User: How can a small helical protein grip a site made mostly of loops, where aromatic and aliphatic side chains lie among charges and exposed backbone? The target is cytidine deaminase from Burkholderia glumae, and the design is a 63-residue minibinder.

Target sequence: MDHDTLIETARRAREHAYAPYSRFQVGAAVTTHDGRVFAGCNVENGAYGLSNCAERTALFAAIAAGCRPGDFAVLAVIGDTPEPIAPCGACRQVMVELGGPALSVVLANLRGARQETTAAALLPGAFRL

Starting design: GYSIRELHRMAREYAAQGDAEGYLRSAHEFIRLFEENEADQEDKDISYMRYQIIMAMSFFEPV

Structure prediction before any mutation:
Amino acid sequence: MDHDTLIETARRAREHAYAPYSRFQVGAAVTTHDGRVFAGCNVENGAYGLSNCAERTALFAAIAAGCRPGDFAVLAVIGDTPEPIAPCGACRQVMVELGGPALSVVLANLRGARQETTAAALLPGAFRL
Amino acid sequence: GYSIRELHRMAREYAAQGDAEGYLRSAHEFIRLFEENEADQEDKDISYMRYQIIMAMSFFEPV
């Protein structure tokens, strides 16, 4: 699957976000090396520590469907930001754990901007906003 | 008091220092101001700041 299609999948998933507390919607999609695709959006909770980001939602769905660490080729994440959206620290940790350091990551916004990187490159910022 | 944007900056600084008490204090005050001001709730930049704060809470709140 090319990056444009994966980003569009993430954008559609973003529209399903449950974000009554932030009012900010994020979508994500992950593809495996064999072509499976899993989508996610942020799902917030009034106990804020229980909130789940879009990237984790997509990866957890993939694991629940039988994927394993090493199966993932590309993860895309999209949000309505002036620059391509940056994943939160928790998502960066999960992306490295499940996707591995070489996981290709595409960060996007709704304005056509994107940034390609890897899970390893993102990890140094994992513990902060 | 601090503005909502100052509280976000403070939360980022406390998070970078690993200061859980400072983070939680700044984050909770940010959230309080956000909930009191509908214009902030409709501001895309401030909504994104709250999203960042919410998603980082699991790092700093004890279980």

Advisor: It has to cover the nonpolar patches while giving polar groups partners in place of water. The structures and binding effects that follow, however plausible, are computed rather than measured.

At the start, the binder's fourth helix makes most of the contacts, reaching the target loop from Tyr21 to Phe24, along with target Asp80, Ile85, Cys53 and Cys88. The binder's second and fourth helices both meet target Tyr48, which is distinct from the binder's own Tyr48.

User: As a first step, where does Y23F/S47N/F59D stand relative to the starting design?

Advisor: Ahead in predicted binding, so it becomes the working design. In the binder's second helix, Phe23 gives up the tyrosine's contact with target Leu129, which binder Arg12 also leaves. In the fourth helix, Asn47 only grazes target Ser22, Arg23 and Phe24, where serine hydrogen-bonded to the Ser22 backbone. Binder Asp59 skims target Gly89 and Ala90, where phenylalanine rested on Ala90 and Phe127. These thinner contacts do not explain the gain, and no single substitution can take the credit.

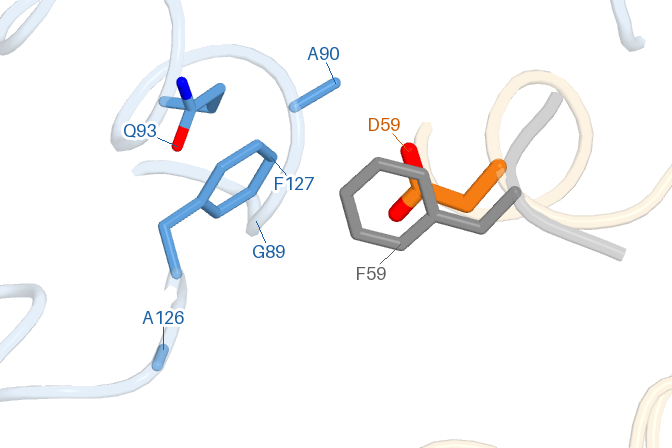
F59D is shown near target Gly89, Ala90 and Phe127, with the old side chain gray, the new one orange and target residues blue. Dashes in these pictures mark polar contacts in a single prediction; the text follows the consensus of the predictions, so the two can differ.

User: Judge E42Y: does binding drop?

Advisor: No, it is predicted to hold steady. Glu42, in the binder's third helix, forms a salt bridge with target Arg23, which tyrosine hardly reaches. That charge pair seems dispensable here, but with no gain, Glu42 stays.

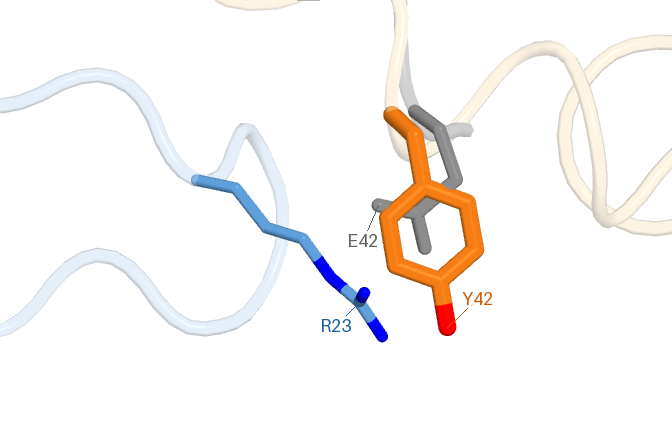
E42Y is shown beside target Arg23.

User: Claim: Y48R/S58Q/D59F binds better than the working design. Agree or disagree?

Advisor: Disagree; it is predicted to bind far worse. Beforehand, in the binder's fourth helix, Tyr48 lies against target Phe24, Thr81 and Ile85, Ser58 meets target Gly49, and Asp59 makes little contact. The variant cannot be placed reliably, so its contacts are unknown. A charge on that largely nonpolar patch could be costly, as could a longer side chain against Gly49, but the causes cannot be separated.

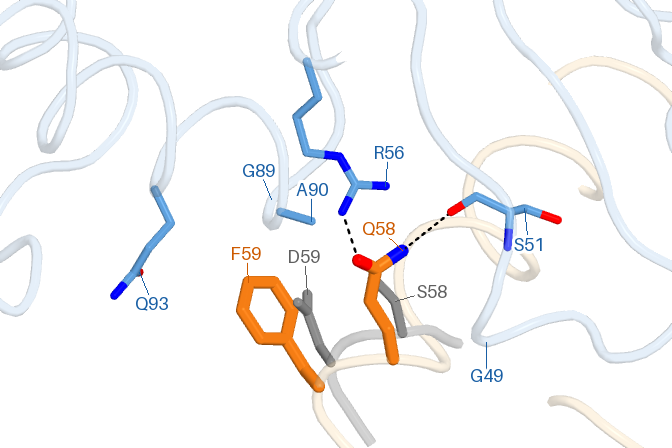
S58Q and D59F are shown with target Gly49, Arg56, Gly89 and Ala90.

User: Which direction does affinity move with F34Y/E42D/E61V?

Advisor: Nowhere; the computed affinity stays about the same, and the working design stands. Position 34, in the binder's second helix, only brushes the target's Tyr21 region with either ring. Binder Asp42 preserves the salt bridge to target Arg23. In a binder loop, Val61 loses glutamate's hydrogen bond to the target Gly49 backbone, with no evident net cost.

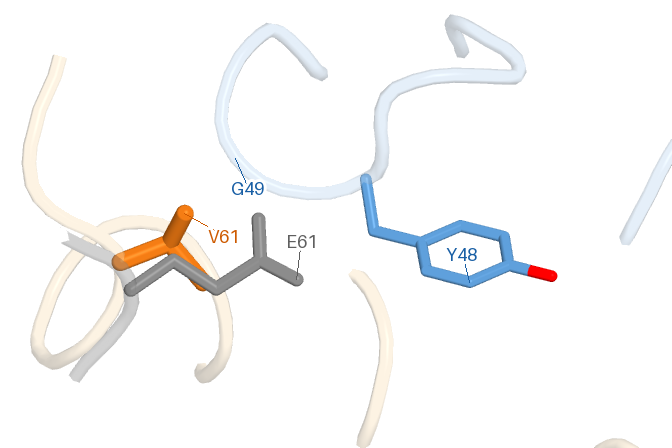
E61V is shown near target Tyr48 and Gly49.

User: Where does Y48L stand relative to the working design?

Advisor: Level with it in the predictions, so binder Tyr48 stays. Leucine still covers target Phe24 and Thr81, though it loses Ile85. A smaller nonpolar side chain apparently serves this patch adequately.

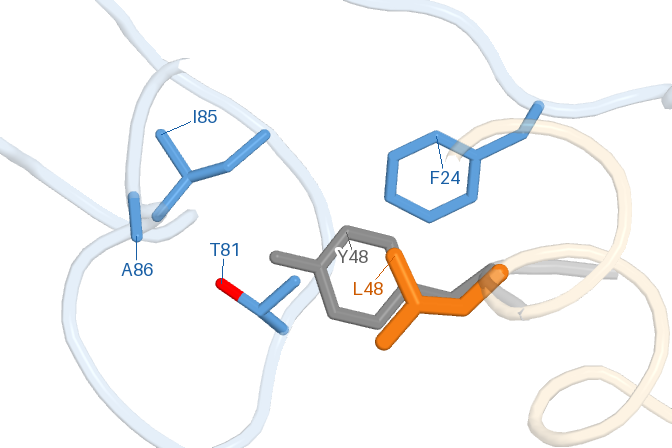
Y48L is shown among target Phe24, Thr81, Ile85 and Ala86.

User: Does binding drop with I31Y?

Advisor: No, modelled binding holds steady, and Ile31 remains. Either side chain reaches from the binder's second helix to target Tyr48. Binder Asn47 also settles against target Arg23, but neither this nor the larger ring brings a clear benefit.

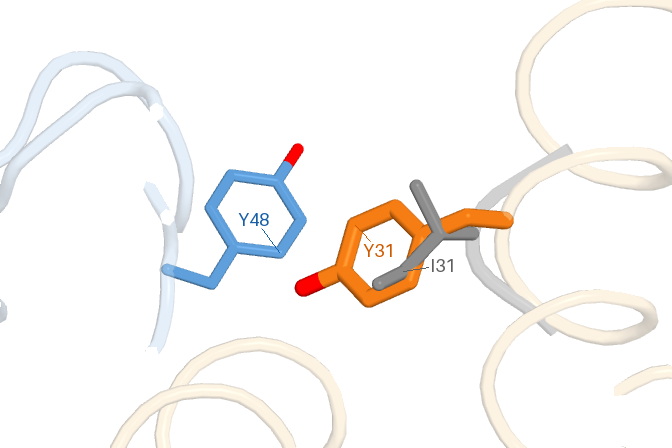
I31Y is shown next to target Tyr48.

User: Claim: Y51K improves binding. Agree or disagree?

Advisor: Disagree; predicted binding is far worse. Tyr51, midway along the binder's fourth helix, nestles against target Phe24, Val26 and Asn42. With lysine, no dependable arrangement of the complex emerges. A flexible, charged chain is probably a poor replacement for a broad ring against these partly hydrophobic neighbors.

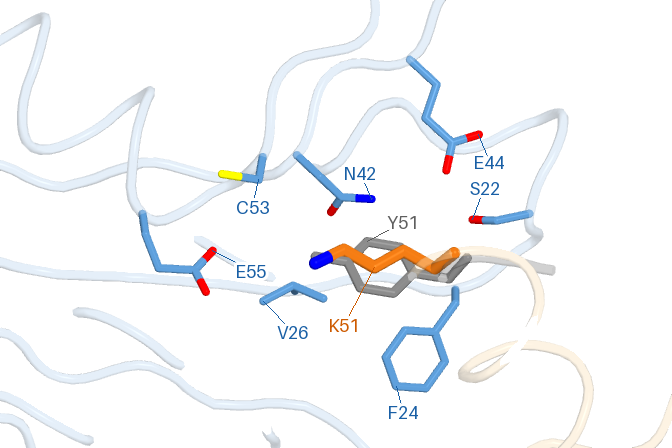
Y51K is shown with target Phe24, Val26, Asn42 and nearby residues.

User: Which way does affinity move with E42A/Y51Q/I54K?

Advisor: Sharply downward, by prediction. The binder gives up Glu42's salt bridge to target Arg23, the Tyr51 ring, and Ile54, which sits on the fourth helix against target Tyr21, Ser22 and Tyr48. The variant's placement is too uncertain to give new contacts. Since E42Y tolerates losing the bridge, the other two substitutions are likelier causes, though neither is isolated.

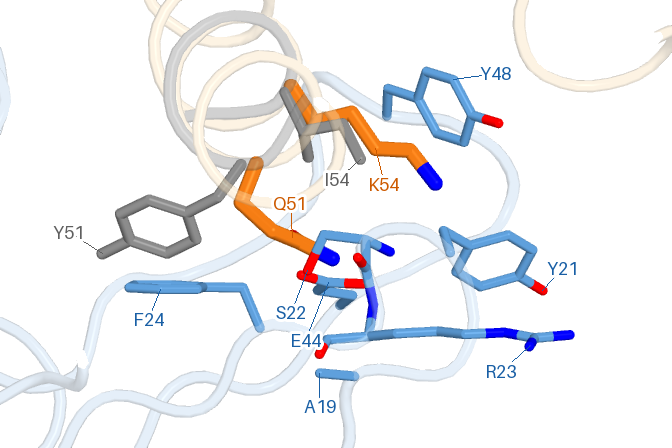
Y51Q and I54K are shown near target Tyr21, Ser22, Phe24 and Tyr48, with the variant laid onto the earlier design's pose.

User: Where does Y51S stand against the working design?

Advisor: Far behind in predicted binding, and without a trustworthy model of the complex. Serine keeps a hydroxyl but is too short to fill tyrosine's space beside target Phe24, Val26 and Asn42. Because it is uncharged, the result suggests that losing the ring is damaging in itself. Binder Tyr51 stays.

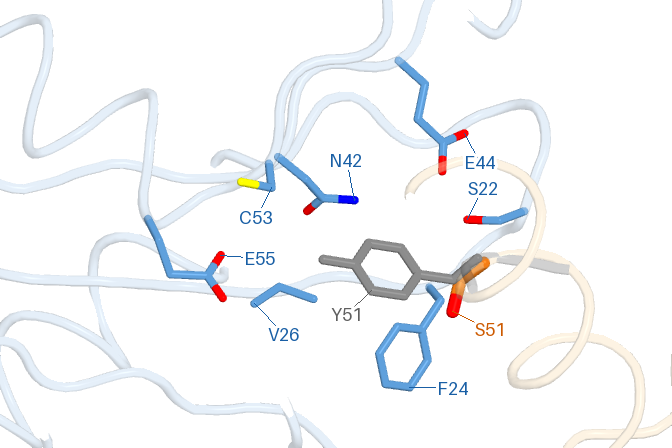
Y51S is shown with target Phe24, Val26, Asn42 and their neighbors.

User: Judge R50K: does binding drop?

Advisor: No, predicted binding climbs greatly, and Lys50 enters the working design. On the binder's fourth helix, arginine lies against target Tyr21 and Ser22 and hydrogen-bonds to their backbones. Lysine keeps that packing and the Tyr21 bond, adding packing and a hydrogen bond with target Tyr48.

Nearby, binder Asn47 now bonds to the target Ser22 backbone and leans on Arg23, while a hydrogen bond from binder Gln41 replaces Glu42's salt bridge to that arginine. The smaller charged group may let the binder fit this whole loop better.

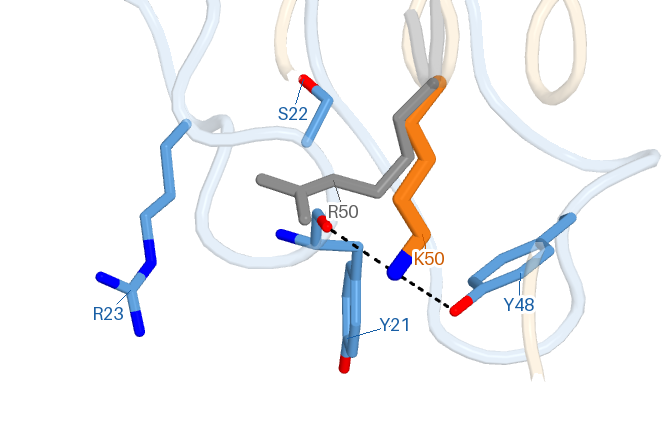
R50K is shown with target Tyr21, Ser22, Arg23 and Tyr48.

User: Claim: M57W makes a better binder. Agree or disagree?

Advisor: Agree, it is predicted to bind better and is carried forward. Late in the binder's fourth helix, methionine touches target Tyr48, whereas tryptophan spans Tyr48 and Gly49. Its flat ring plausibly suits the surface that glycine leaves open. Elsewhere, binder Glu42 regains its salt bridge, Asn47 shifts its packing from target Ser22 to Phe24, and binder Lys50 lets go of target Tyr48.

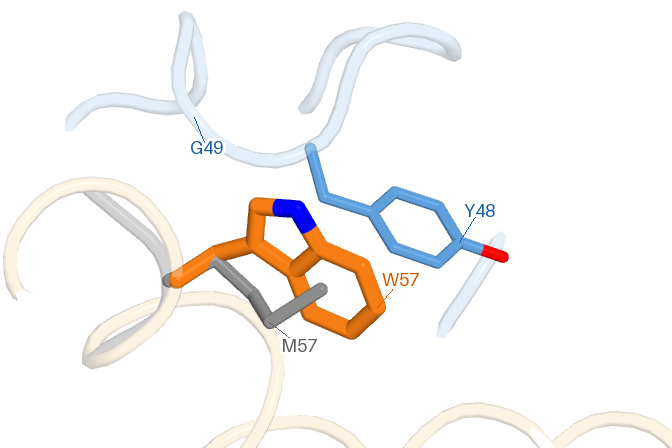
M57W is shown beside target Tyr48 and Gly49.

User: Which direction does affinity move with Y51R?

Advisor: Downward, in the predictions, so Tyr51 remains. Arginine still meets target Phe24 and Val26 but misses Asn42, and binder Met55 loses target Asn52. Binder Lys50 regains its hydrogen bond to target Tyr48 without making up the difference. Arginine's flat, charged end may imitate the ring only partly.

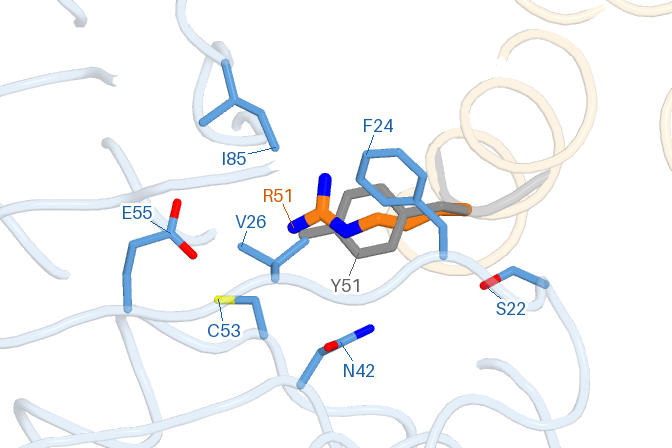
Y51R is shown among target Phe24, Val26, Asn42 and Cys53.

User: Where does W57L stand relative to the working design?

Advisor: Behind it in computed binding, so Trp57 is kept. Leucine touches target Tyr48 but not Gly49. Binder Asn47 also loses its packing against target Arg23 and Phe24, although binder Lys50 recovers its contacts with target Tyr48. With both methionine and leucine trailing tryptophan, broad coverage seems to matter here.

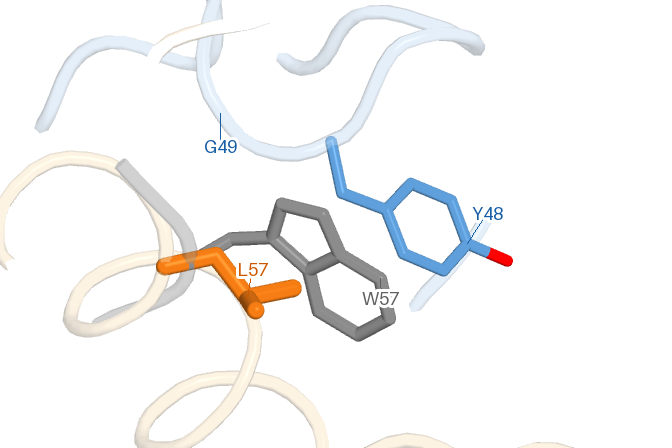
W57L is shown beside target Tyr48 and Gly49.

User: Judge G18E/F34I/D59H: does binding drop?

Advisor: Yes, predicted binding drops steeply, and the variant is set aside. Binder positions 18, in a loop, and 59 have no lasting target contact beforehand; now Glu18 grazes target Phe127 and His59 rests on it. Binder Ile34 loses phenylalanine's light touch on target Tyr21 and Ser22.

Binder Ser58 gains a hydrogen bond to target Arg56, but Glu42's salt bridge disappears, Asn47 trades its bond to target Ser22 for packing, and Lys50 no longer packs against target Tyr21. A looser hold on that loop may outweigh the additions, though no one substitution can be blamed.

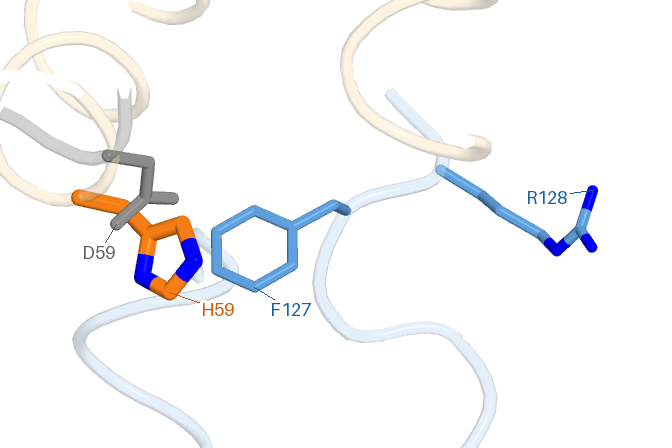
D59H is shown near target Phe127 and Arg128.

User: Claim: A16R binds better than the working design. Agree or disagree?

Advisor: Disagree; it is predicted to be about equal, and Ala16 stays. From the binder's first helix, alanine scarcely reaches target Arg128, and arginine merely skims Phe127 and Arg128. The position appears peripheral.

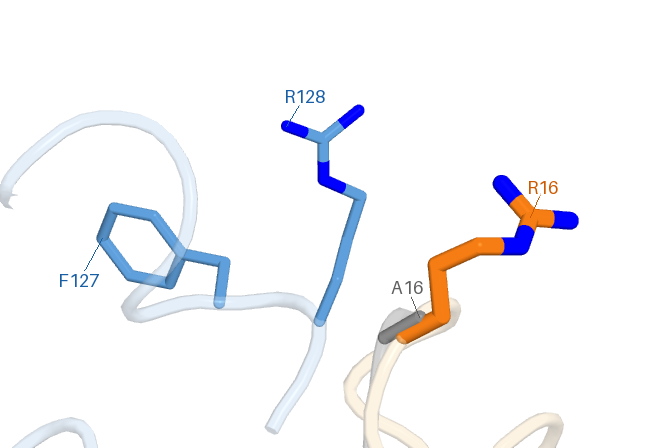
A16R is shown near target Phe127 and Arg128.

User: Which way does affinity move with Y48F?

Advisor: Nowhere; the expected affinity stays put, as does the working design. Phenylalanine covers target Phe24, Thr81 and Ile85 just as tyrosine does, while binder Lys50 gains a hydrogen bond to target Tyr48. Together with Y48L, this suggests that the binder needs nonpolar bulk here and can spare the hydroxyl.

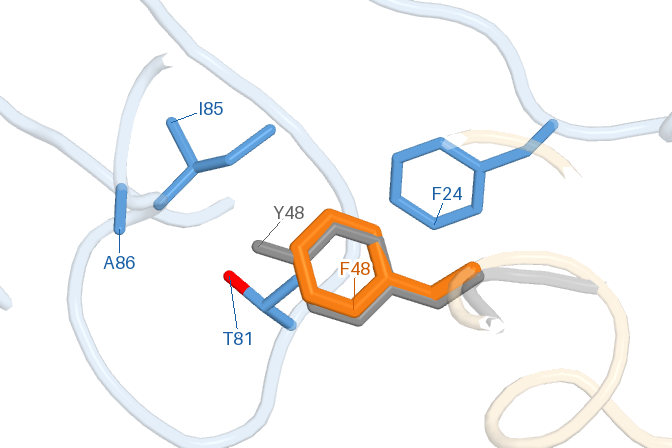
Y48F is shown among target Phe24, Thr81, Ile85 and Ala86.

User: Where does K50M stand against the working design?

Advisor: Behind, according to the predictions, so Lys50 remains. Methionine lies against target Ser22 and Tyr48 but cannot donate lysine's hydrogen bond to the Tyr21 backbone. Binder Phe34 gains packing with target Ser22, while binder Asn47 loses its backbone bond there and Glu42 its salt bridge. A donor seems useful at this position, with lysine apparently fitting better than arginine.

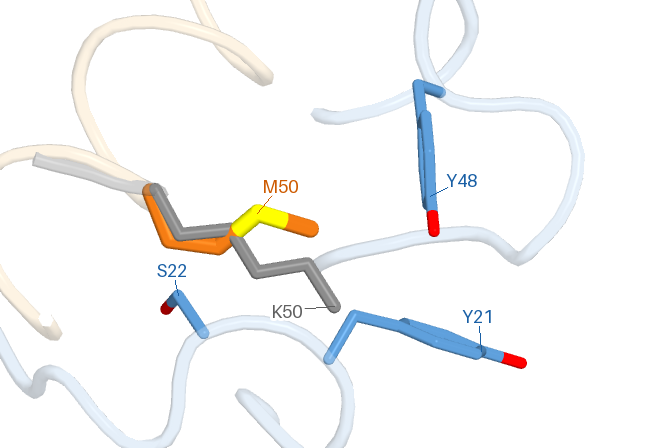
K50M is shown with target Tyr21, Ser22 and Tyr48.

User: Does binding drop with K44N?

Advisor: No, it is predicted to hold steady, and Lys44 is retained. Early in the binder's fourth helix, lysine forms a salt bridge with target Asp80. Asparagine instead bonds to the Asp80 backbone and touches target Phe24, while binder Asn47 adds packing with target Ser22. The new contacts may offset the lost charge pair.

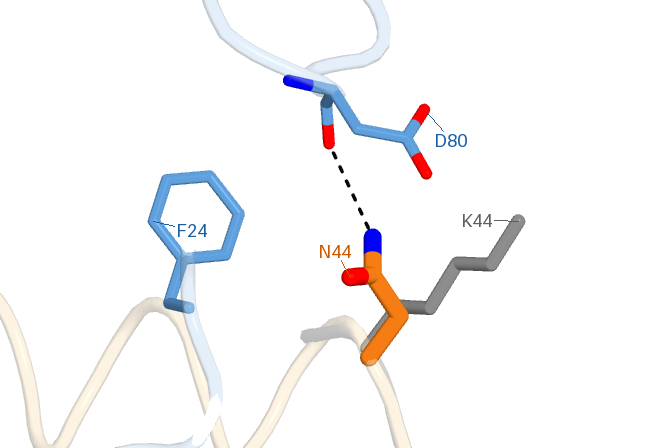
K44N is shown with target Phe24 and Asp80.

User: Claim: F34M/E35S/Y48F improves binding. Agree or disagree?

Advisor: Disagree; it is predicted to bind far worse and is not kept. In the binder's second helix, Met34 loses a faint contact with target Tyr21 and Ser22, and Ser35 one with target Tyr48. Binder Phe48 keeps its packing. Binder Asn47 gains packing with target Ser22, but both it and Lys50 lose their hydrogen bonds to the target backbone. Since Y48F alone is neutral, the second-helix substitutions or the combination probably disturb those bonds indirectly.

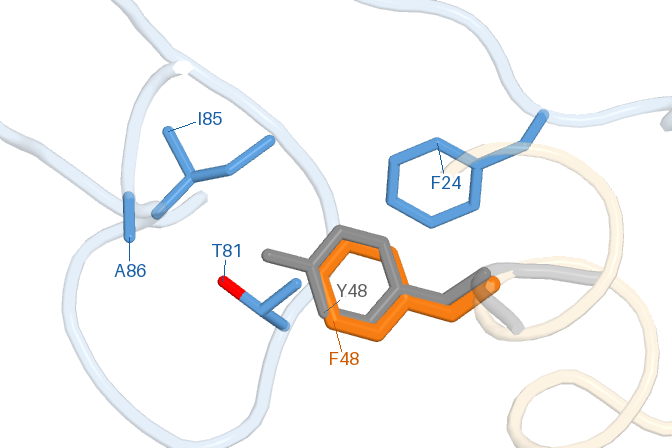
Y48F is shown with target Phe24, Thr81, Ile85 and Ala86.

User: Which design comes out best across these steps?

Advisor: The one carrying Y23F/S47N/R50K/M57W/F59D. It is predicted to bind far better than the start, with a confidently modelled interface.

Final design: GYSIRELHRMAREYAAQGDAEGFLRSAHEFIRLFEENEADQEDKDINYMKYQIIMAWSDFEPV

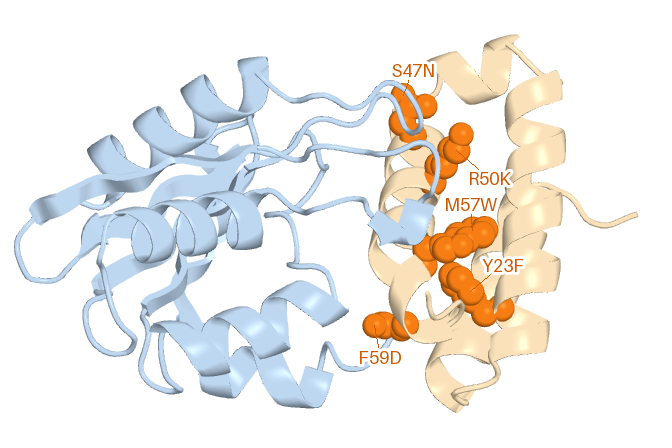
The whole final complex is shown with the target pale blue, the binder pale orange and side chains that differ from the start as orange spheres.

User: What does this target want from a binder?

Advisor: The predictions favor a fourth helix that combines broad packing with hydrogen bonds to the target's loop backbone. On the binder, that means tyrosine at 51 against target Phe24, Val26 and Asn42, lysine at 50 bonding to target Tyr21, and tryptophan at 57 across target Tyr48 and Gly49. Binder position 48 accepts tyrosine, phenylalanine or leucine.

Binder Asn47 bonds to target Ser22, Ile54 lies against target Tyr21 and Tyr48, Met55 against target Cys53 and Cys88, and Ser58 against target Gly49, though no step isolates their contributions. The salt bridges from binder positions 42 and 44 each appear replaceable, and larger side chains at 16 and 31 bring no predicted gain.

The predictions disfavor small or charged replacements at binder position 51, methionine or arginine at 50, and narrower side chains at 57. They also argue against combinations that loosen the backbone hydrogen bonds to target Tyr21 and Ser22, even when new contacts appear elsewhere.